# Engineering an antibody Fv against a bacterial HPr domain

The target was a bacterial HPr domain-containing protein. The site lay across strands bearing Phe5, Glu29 and Arg55 and the neighboring loops, including the stretch from Ser32 to Asp38.

Target sequence: MQQVFVKFDDVDQVRNFVNVVNTVEANFELGSGRRIVDPKSILGVFALDLARPQRLVCDSDDSSMLEKISPFLVREKVG

Starting Fv: VH: QVQLQESGPGLVQPSQSLSITCTVSGFSLTDYSVHWVRQSPGKGLEWLGVIRTKGFKYYNAAFISRLSISKDNSKSQVFFKMNSLQTNDTAIYFCVRDDGTKYINDYWGQGTLVTVSA VL: DVLMTQTPLSLPVSLGDQASISCRSSQTADPYDPYNELEWYLQKPGQSPKLLIYKDSTRYSGVPDRFSGSGSGTDFTLKISRVEAADLGVYYCFQDFFGKETFGGGTKLEIK

Predicted complex (target, then binder):
Amino acid sequence: MQQVFVKFDDVDQVRNFVNVVNTVEANFELGSGRRIVDPKSILGVFALDLARPQRLVCDSDDSSMLEKISPFLVREKVG
Amino acid sequence: QVQLQESGPGLVQPSQSLSITCTVSGFSLTDYSVHWVRQSPGKGLEWLGVIRTKGFKYYNAAFISRLSISKDNSKSQVFFKMNSLQTNDTAIYFCVRDDGTKYINDYWGQGTLVTVSA
Amino acid sequence: DVLMTQTPLSLPVSLGDQASISCRSSQTADPYDPYNELEWYLQKPGQSPKLLIYKDSTRYSGVPDRFSGSGSGTDFTLKISRVEAADLGVYYCFQDFFGKETFGGGTKLEIK
């Protein structure tokens, strides 16, 4: 199981992220606390507060998932 | 009607394993998460763990070494197993539905009493 | 570990009194988990707990407006403006810190 943080700067990044996640044969959770959505559903993703980074959890240990989502990964600490 | 019903053994001997089945109706386990909570006379309510719609499982750290939660979506059943029971594990065990739109524990089972005694 | 401390442990009242129950969390919000909102539950004798308040102050469907929740961060309060017999029982606060879901120890609201 892998955990990373992602952030989206605009609607196009959200759409691209959802498309990428849909190419991965694994289960995902996006969000934090009890506000958890399926990132394979674009409507689900928009239910989150996207102004902030979101926690992404994947039930696969395959490192190729990290490569596919690298454009969305948080590269700076969020304050 | 939304319903959750726990079915457990009632009496368990120390060091044995506990298995409880939560049978749900009125909703699908593909749409709602199910939590496990227990209540003991001296400790009140304790959260034990959750199984989410996609099968992700999260456990209370105090129980993670001996607790396993699983489910069968097609049978509308959630399974709770806890190993190495001791007398202080005597409690009422509840399964609880998590409403994914309001993010609340909206429906609770009636609970099943489990007594751990020699 | 997160500790949820409720005070008082027992609150004797007369019917019609105002009641106030406090809940304090040992942990503040995680920067990556801003949704650690507080809930209040009532458990009447012989029943399962029932939700009263979620998101700190939002009343659940069917909960009378004499119940009000307030507070933020680590300090939260549930107030009952006019206690009725149906309000007697044990009140629990609950907070969800992703993987660290925790109930308070309970406050018994009972007749003097």
């Amino acid at each position: 199981m892998q955990q990373v943080f992602v952030k989206f700067d605009d609607v196009d990044q959200v759409r691209n992220f959802v498309n990428v996640v849909n190419t991965v044969e694994a289960n995902f959770e996006l969000g934090s606390g009890r506000r958890i959505v399926d990132p394979k559903s674009i409507l689900g993703v928009f239910a989150l507060d996207l102004a902030r980074p979101q926690r992404l959890v994947c039930d696969s240990d395959d490192s190729s998932m990290l490569e596919k989502i690298s454009p969305f990964l948080v590269r700076e600490k969020v304050g | 009607q939304v319903q959750l019903q726990e079915s457990g053994p009632g009496l368990v001997q120390p060091s044995q394993s506990l298995s409880i089945t939560c049978t749900v109706s009125g909703f699908s386990l593909t749409d709602y998460s199910v939590h496990w909570v227990r209540q003991s006379p001296g400790k009140g309510l304790e959260w034990l763990g959750v199984i989410r719609t996609k099968g992700f499982k999260y456990y209370n750290a105090a129980f993670i070494s001996r607790l396993s939660i699983s489910k069968d979506n097609s049978k509308s059943q959630v399974f709770f197993k806890m190993n190495s029971l001791q007398t202080n594990d005597t409690a009422i065990y509840f399964c609880v539905r998590d409403d994914g739109t309001k993010y609340i524990n909206d429906y609770w089972g009636q609970g099943t009493l489990v007594t751990v005694s020699a | 570990d997160v500790l949820m401390t409720q005070t008082p442990l027992s609150l004797p009242v007369s019917l019609g009194d105002q009641a106030s129950i406090s809940c304090r969390s040992s942990q503040t919000a995680d920067p990556y988990d801003p949704y650690n909102e507080l809930e209040w539950y009532l458990q009447k004798p012989g029943q399962s707990p029932k939700l009263l308040i979620y998101k700190d102050s939002t009343r659940y469907s069917g909960v009378p407006d004499r119940f009000s929740g307030s507070g933020s961060g680590t300090d939260f309060t549930l107030k009952i403006s006019r206690v009725e017999a149906a309000d007697l029982g044990v009140y629990y606060c609950f907070q969800d810190f992703f993987g660290k879901e925790t109930f308070g120890g309970g406050t018994k609201l009972e007749i003097k």

The prefixes H: and L: mark the antibody's heavy and light chains, each numbered sequentially; residues without a prefix belong to the target. Every structure and binding outcome here was computed, and none was measured. Each mutant was compared with the parent sequence, meaning the best design up to that point.

## H:R52K + H:Y103R + H:N105H

Predicted affinity was lower for this mutant, which had no reliable binding pose. In the parent, H:Arg52 formed a salt bridge with Glu29, H:Tyr103 lay against Arg34 and Arg35, and H:Asn105 grazed Arg34. An arginine at H:103 may have been repelled by the target's arginines, though no swap was tested separately.

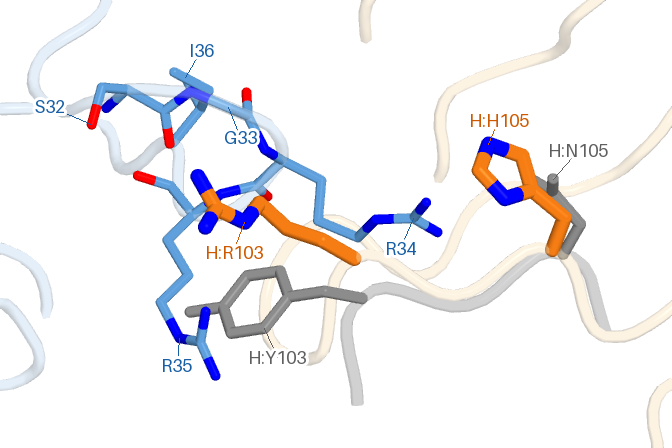
H:Y103R and H:N105H near Arg34 and Arg35, overlaid on the parent's pose, with old side chains gray, new ones orange and target residues blue. Throughout, dashed lines are the polar contacts of just the one model drawn; the description keeps to bonds found in a majority of the models.

## L:Y32V + L:E39G

These swaps gave a predicted loss and left the pose uncertain. L:Tyr32 had rested on Phe5 and Pro53, while L:Glu39 paired with Arg34. Removing either the broad ring or the complementary charge could have been responsible.

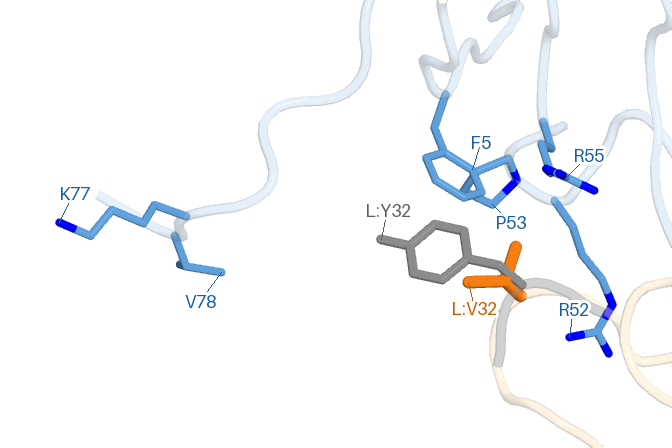
L:Y32V near Phe5, Pro53 and Arg55.

## H:R52S + L:P34Y

Predicted affinity was essentially unchanged, and the parent was kept. H:Ser52 hydrogen-bonded to Glu29 in place of the salt bridge. L:Tyr34 kept proline's contact with Arg52 and reached Ser32, which L:Tyr32 and L:Asp33 released. The gains and losses apparently balanced.

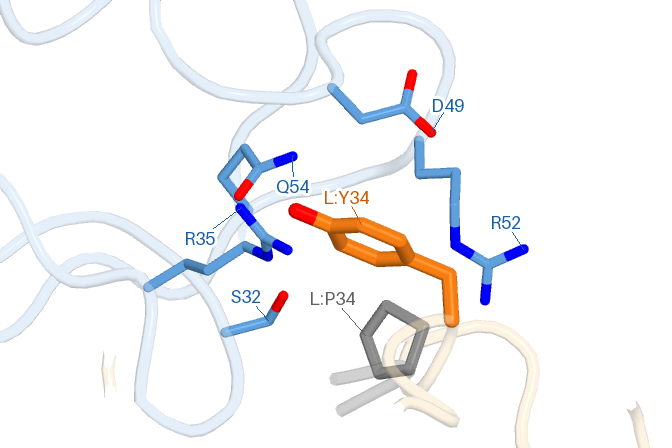
L:P34Y near Ser32 and Arg52.

## H:G100M + L:F98H

This pair was predicted to stabilize the complex and became the parent sequence. In CDR-H3, H:Met100 brushed Ile36, where glycine had made no steady contact. L:His98 lay against Arg55 as phenylalanine had, and L:Tyr32 lost its backbone hydrogen bond to Ser32. These small changes did not clearly explain the gain.

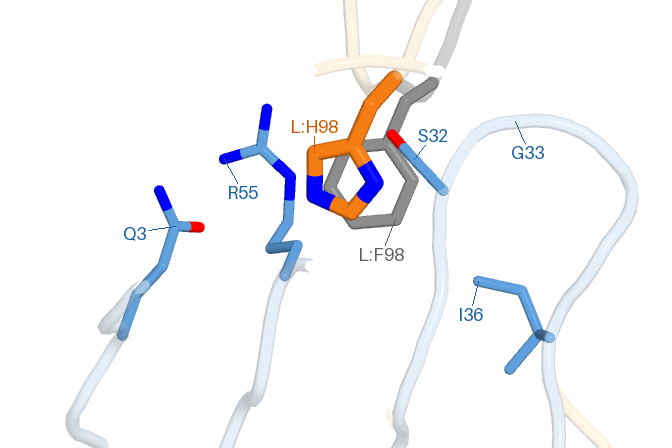
L:F98H near Gly33 and Arg55.

## H:K54Y

This swap caused a large predicted loss, with no dependable pose. H:Lys54, in CDR-H2, had formed a salt bridge with Asp38. Neutral tyrosine could not reproduce that pairing, and in this parent nothing seemed to compensate.

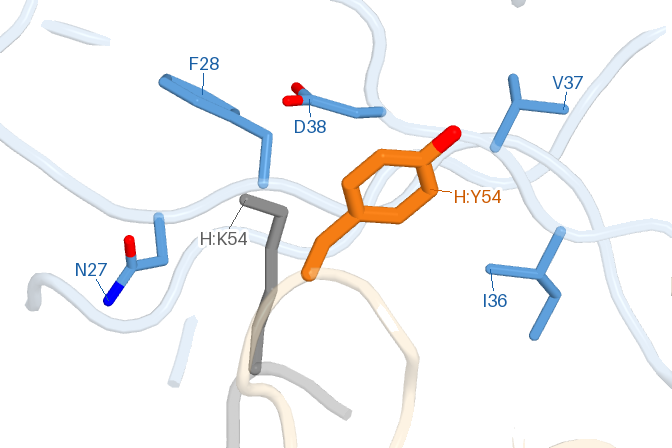
H:K54Y near Asn27 and Asp38.

## H:R52K + L:Y32L + L:E39Y

Predicted affinity was far lower, and the mutant could not be placed reliably. The swaps altered the partners of Glu29 and Arg34 and removed the L:Tyr32 ring, which in this parent touched Phe5, Pro53 and Val74 and hydrogen-bonded to Glu76. With so much disturbed, no single cause could be assigned.

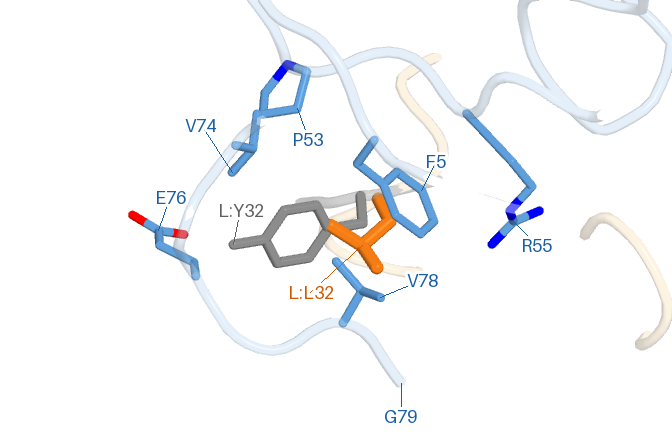
L:Y32L near Phe5, Pro53, Val74 and Glu76.

## H:F56I + H:I104A

The combination was predicted to be about neutral and was not adopted. H:Phe56 had covered Met1, Asn27 to Glu29, and Val57 to Asp59; the smaller isoleucine retained only Asn27 to Glu29. H:Ala104, like its predecessor, just grazed Arg34. New hydrogen bonds from L:His98 to the Gly31 and Gly33 backbone may have offset the lost packing.

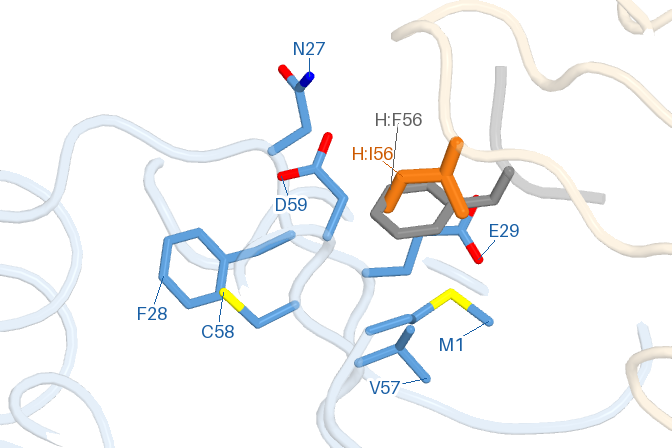
H:F56I near Asn27, Phe28, Glu29 and Val57.

## H:Y58R + L:P34E + L:Y35H

These swaps were predicted to destabilize the complex greatly, and no trustworthy pose emerged. H:Tyr58 had packed against Glu29 and hydrogen-bonded to it, whereas the CDR-L1 residues touched the target only lightly. Arginine could in principle pair with Glu29, but may have fitted poorly beside H:Arg52. Replacing the rigid proline might also have loosened CDR-L1.

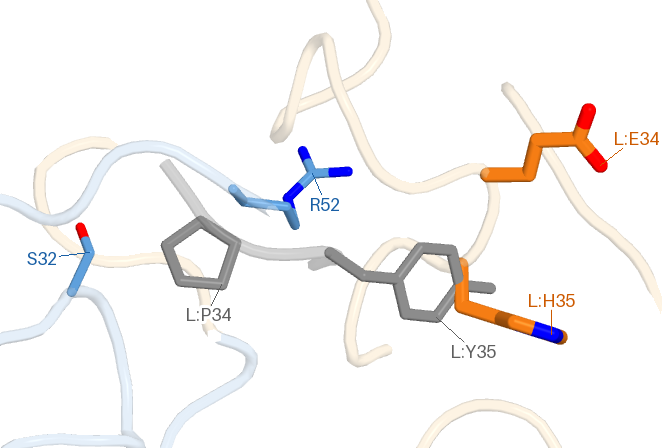
L:P34E and L:Y35H near Ser32 and Arg52, overlaid on the parent's pose.

## H:F56A + L:Y32F

A large predicted loss followed, again without a settled pose. Alanine removed the ring that H:Phe56 had spread over the target's strands, and phenylalanine lacked the hydroxyl with which L:Tyr32 could bond to Glu76. Either deletion might have mattered.

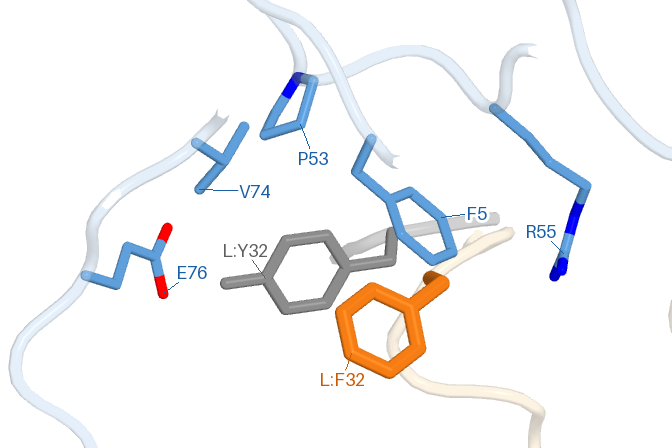
L:Y32F near Phe5, Pro53 and Glu76, overlaid on the parent's pose.

## H:Y103H + L:H98Y

Predicted affinity hardly moved, so the parent stayed. H:His103 preserved the backbone hydrogen bond to Arg34 and also bonded to that residue's backbone, but no longer touched Arg35. L:Tyr98 kept Arg55 and added Ser32, while H:Arg52 left Ile36. Both positions appeared to tolerate a different ring.

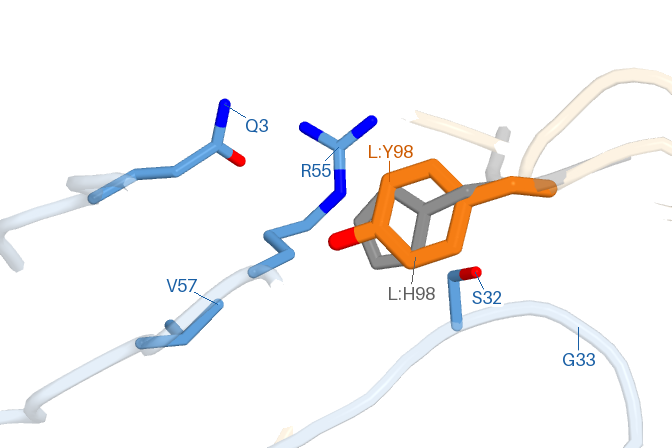
L:H98Y near Ser32 and Arg55.

## H:F56I

Alone, this swap gave a predicted loss. Isoleucine again gave up Met1 and Val57 to Asp59, and H:Arg52 left Ile36; a new salt bridge between L:Asp30 and Arg55 was apparently insufficient compensation. Comparison with the neutral double mutant suggested that H:I104A had helped there.

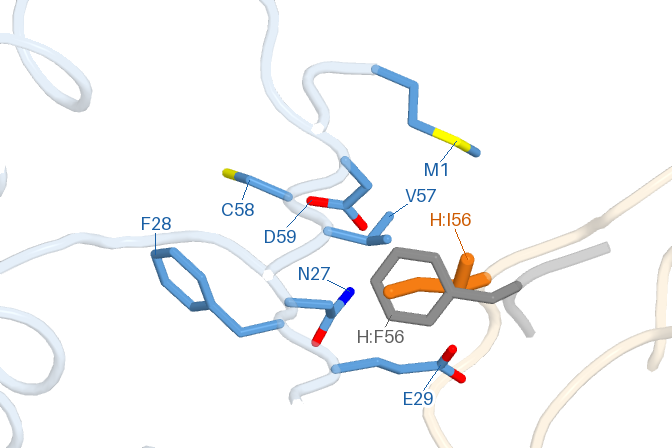
H:F56I near Met1, Glu29, Val57 and Asp59.

## H:T101D + H:I104A

Predicted affinity was higher, and this mutant became the parent sequence. Neither H:Thr101 nor H:Asp101 made steady contact, and H:104 still only skimmed Arg34. Elsewhere, L:Tyr35 gained a hydrogen bond to the Asp49 backbone. The benefit was probably indirect, perhaps from a reshaped CDR-H3 or added negative charge near the target's arginines.

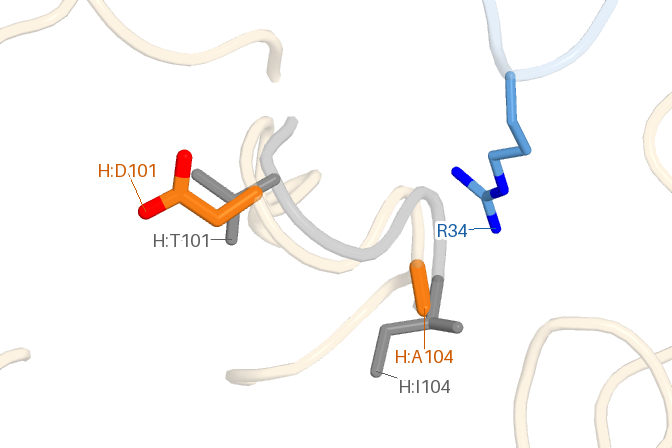
H:I104A and H:T101D with Arg34.

## H:S33H + H:K54Y + H:Y103E

Together these swaps produced a large predicted gain and were carried forward. Where serine had made no steady contact, H:His33 packed against Ile36 and hydrogen-bonded to the Arg34 backbone. H:Tyr54 traded lysine's salt bridge for packing along Ile36, Val37 and Asp38, with a hydrogen bond to the Asp38 backbone. H:Glu103 kept the backbone bond to Arg34 and added a salt bridge with Arg35, which L:Tyr35 and L:Glu37 released.

H:Arg52 and H:Asp101 also gained hydrogen bonds to this loop. Since H:K54Y alone had been strongly unfavorable in an earlier parent, its effect seemed to depend on its neighbors, and no swap could be credited individually.

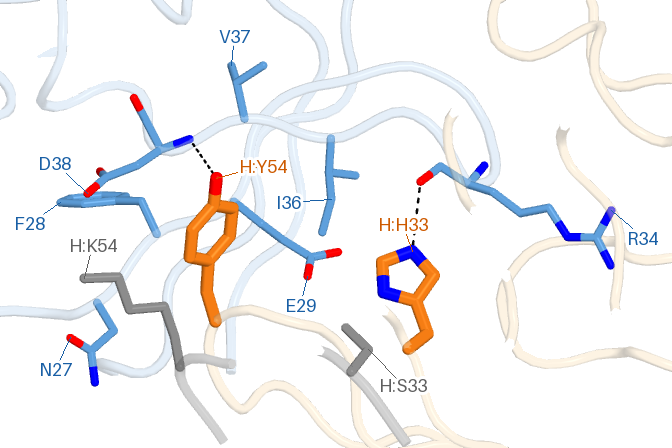
H:K54Y and H:S33H near Arg34, Ile36, Val37 and Asp38.

## H:T53A + L:P31R + L:E39D

This mutant had far lower predicted affinity. H:Ala53 lost threonine's light touch on Ile36, and L:Arg31 brushed the like-charged Arg75, where proline had made no steady contact. L:Asp39 kept the salt bridge with Arg34. Although H:Tyr54 and H:Tyr58 gained contacts with Glu29, H:His33 released Arg34 and Ile36, and H:Arg52 lost its bond to Gly33. That looser hold on the loop plausibly explained the loss.

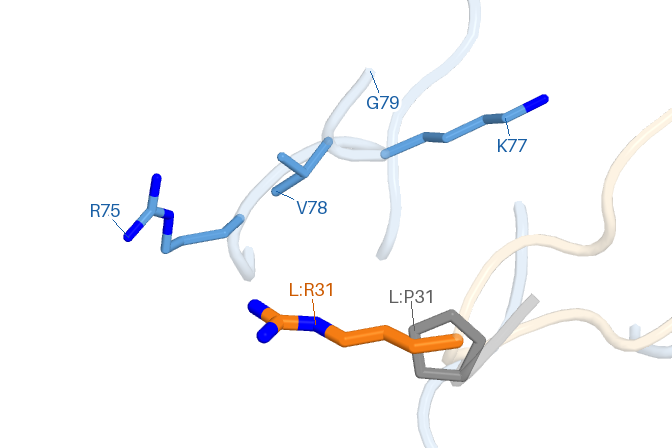
L:P31R near Arg75 and Lys77.

## H:F56I

In this parent the swap was predicted to stabilize the complex, and it was kept. Isoleucine now retained Val57 to Asp59 as well as Asn27 to Glu29, giving up only Met1. L:Glu37 gained a salt bridge with Arg34 and L:His98 a hydrogen bond to the Gly33 backbone, while H:Tyr54 lost its bond to Asp38. The intervening swaps had perhaps positioned CDR-H2 so that a smaller side chain sufficed.

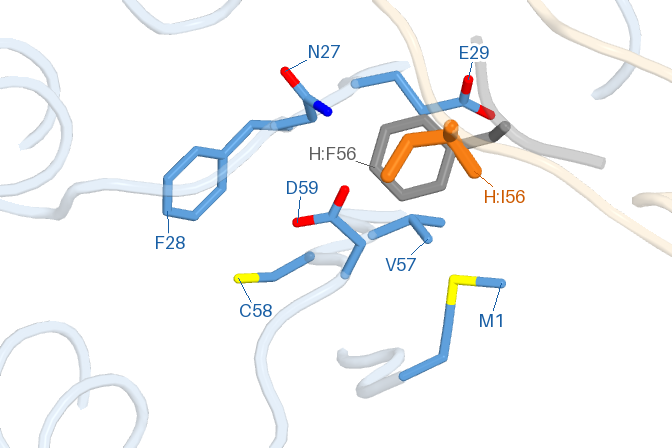
H:F56I near Asn27, Glu29, Val57 and Asp59.

## H:H33R + H:N105Y + L:Y35W

The result was a large predicted loss, with no reliable pose. H:His33 and H:Asn105 had both hydrogen-bonded to Arg34, and L:Tyr35 had rested on Gly33. The larger replacements may have crowded this loop, with H:Arg33 also bringing positive charge close to Arg34.

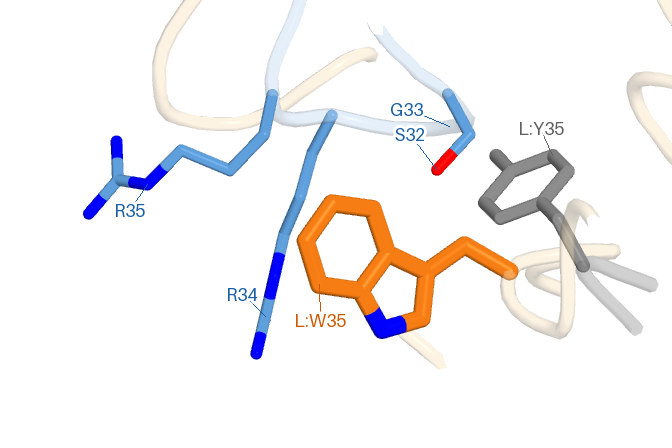
L:Y35W near Gly33, Arg34 and Arg35.

## The resulting design

The best design carried H:S33H + H:K54Y + H:F56I + H:G100M + H:T101D + H:Y103E + H:I104A + L:F98H. Its predicted affinity was far higher than that of the starting Fv, and its interface was modelled with confidence.

Final Fv: VH: QVQLQESGPGLVQPSQSLSITCTVSGFSLTDYHVHWVRQSPGKGLEWLGVIRTYGIKYYNAAFISRLSISKDNSKSQVFFKMNSLQTNDTAIYFCVRDDMDKEANDYWGQGTLVTVSA VL: DVLMTQTPLSLPVSLGDQASISCRSSQTADPYDPYNELEWYLQKPGQSPKLLIYKDSTRYSGVPDRFSGSGSGTDFTLKISRVEAADLGVYYCFQDFHGKETFGGGTKLEIK

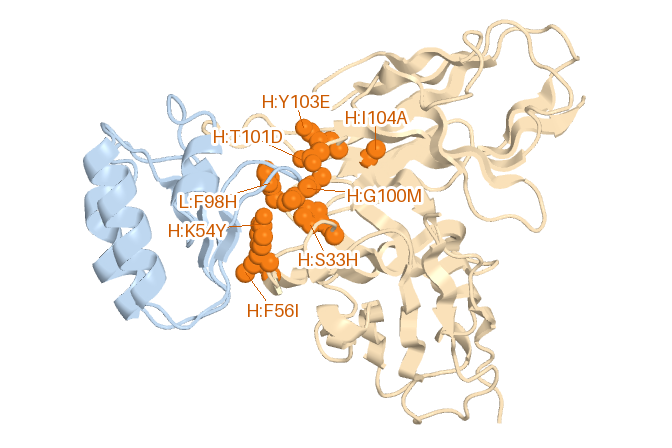
The final complex, with the target pale blue, the binder pale orange and side chains that differ from the start as orange spheres.

## What the predictions favored

The predictions favored an acidic, hydrogen-bonding pocket around Arg34. H:Asp98, L:Glu37, L:Glu39 and L:Asp96 supplied salt bridges, while H:His33, H:Asn105 and the H:Glu103 backbone supplied hydrogen bonds. Mutants that put arginine at H:33 or H:103, or removed the charge at L:39, were all predicted to bind more weakly, although each carried other swaps.

On one side, the preferred arrangement had hydrogen-bond donors for Glu29 at H:52 and H:58, and a substantial hydrophobic side chain at H:56 over the strands. On the other, L:Tyr32 covered Phe5, Pro53 and Val74, while L:Asp30, L:Asp33 and a ring at L:98 met Arg55. Every mutant that replaced L:Tyr32 fared worse, though none changed it alone.

The predictions also argued against judging a swap apart from its context. H:Tyr54 along Ile36 to Asp38 and H:Ile56 on the strands both belonged to the best design, yet each had lowered predicted affinity when introduced alone into an earlier parent.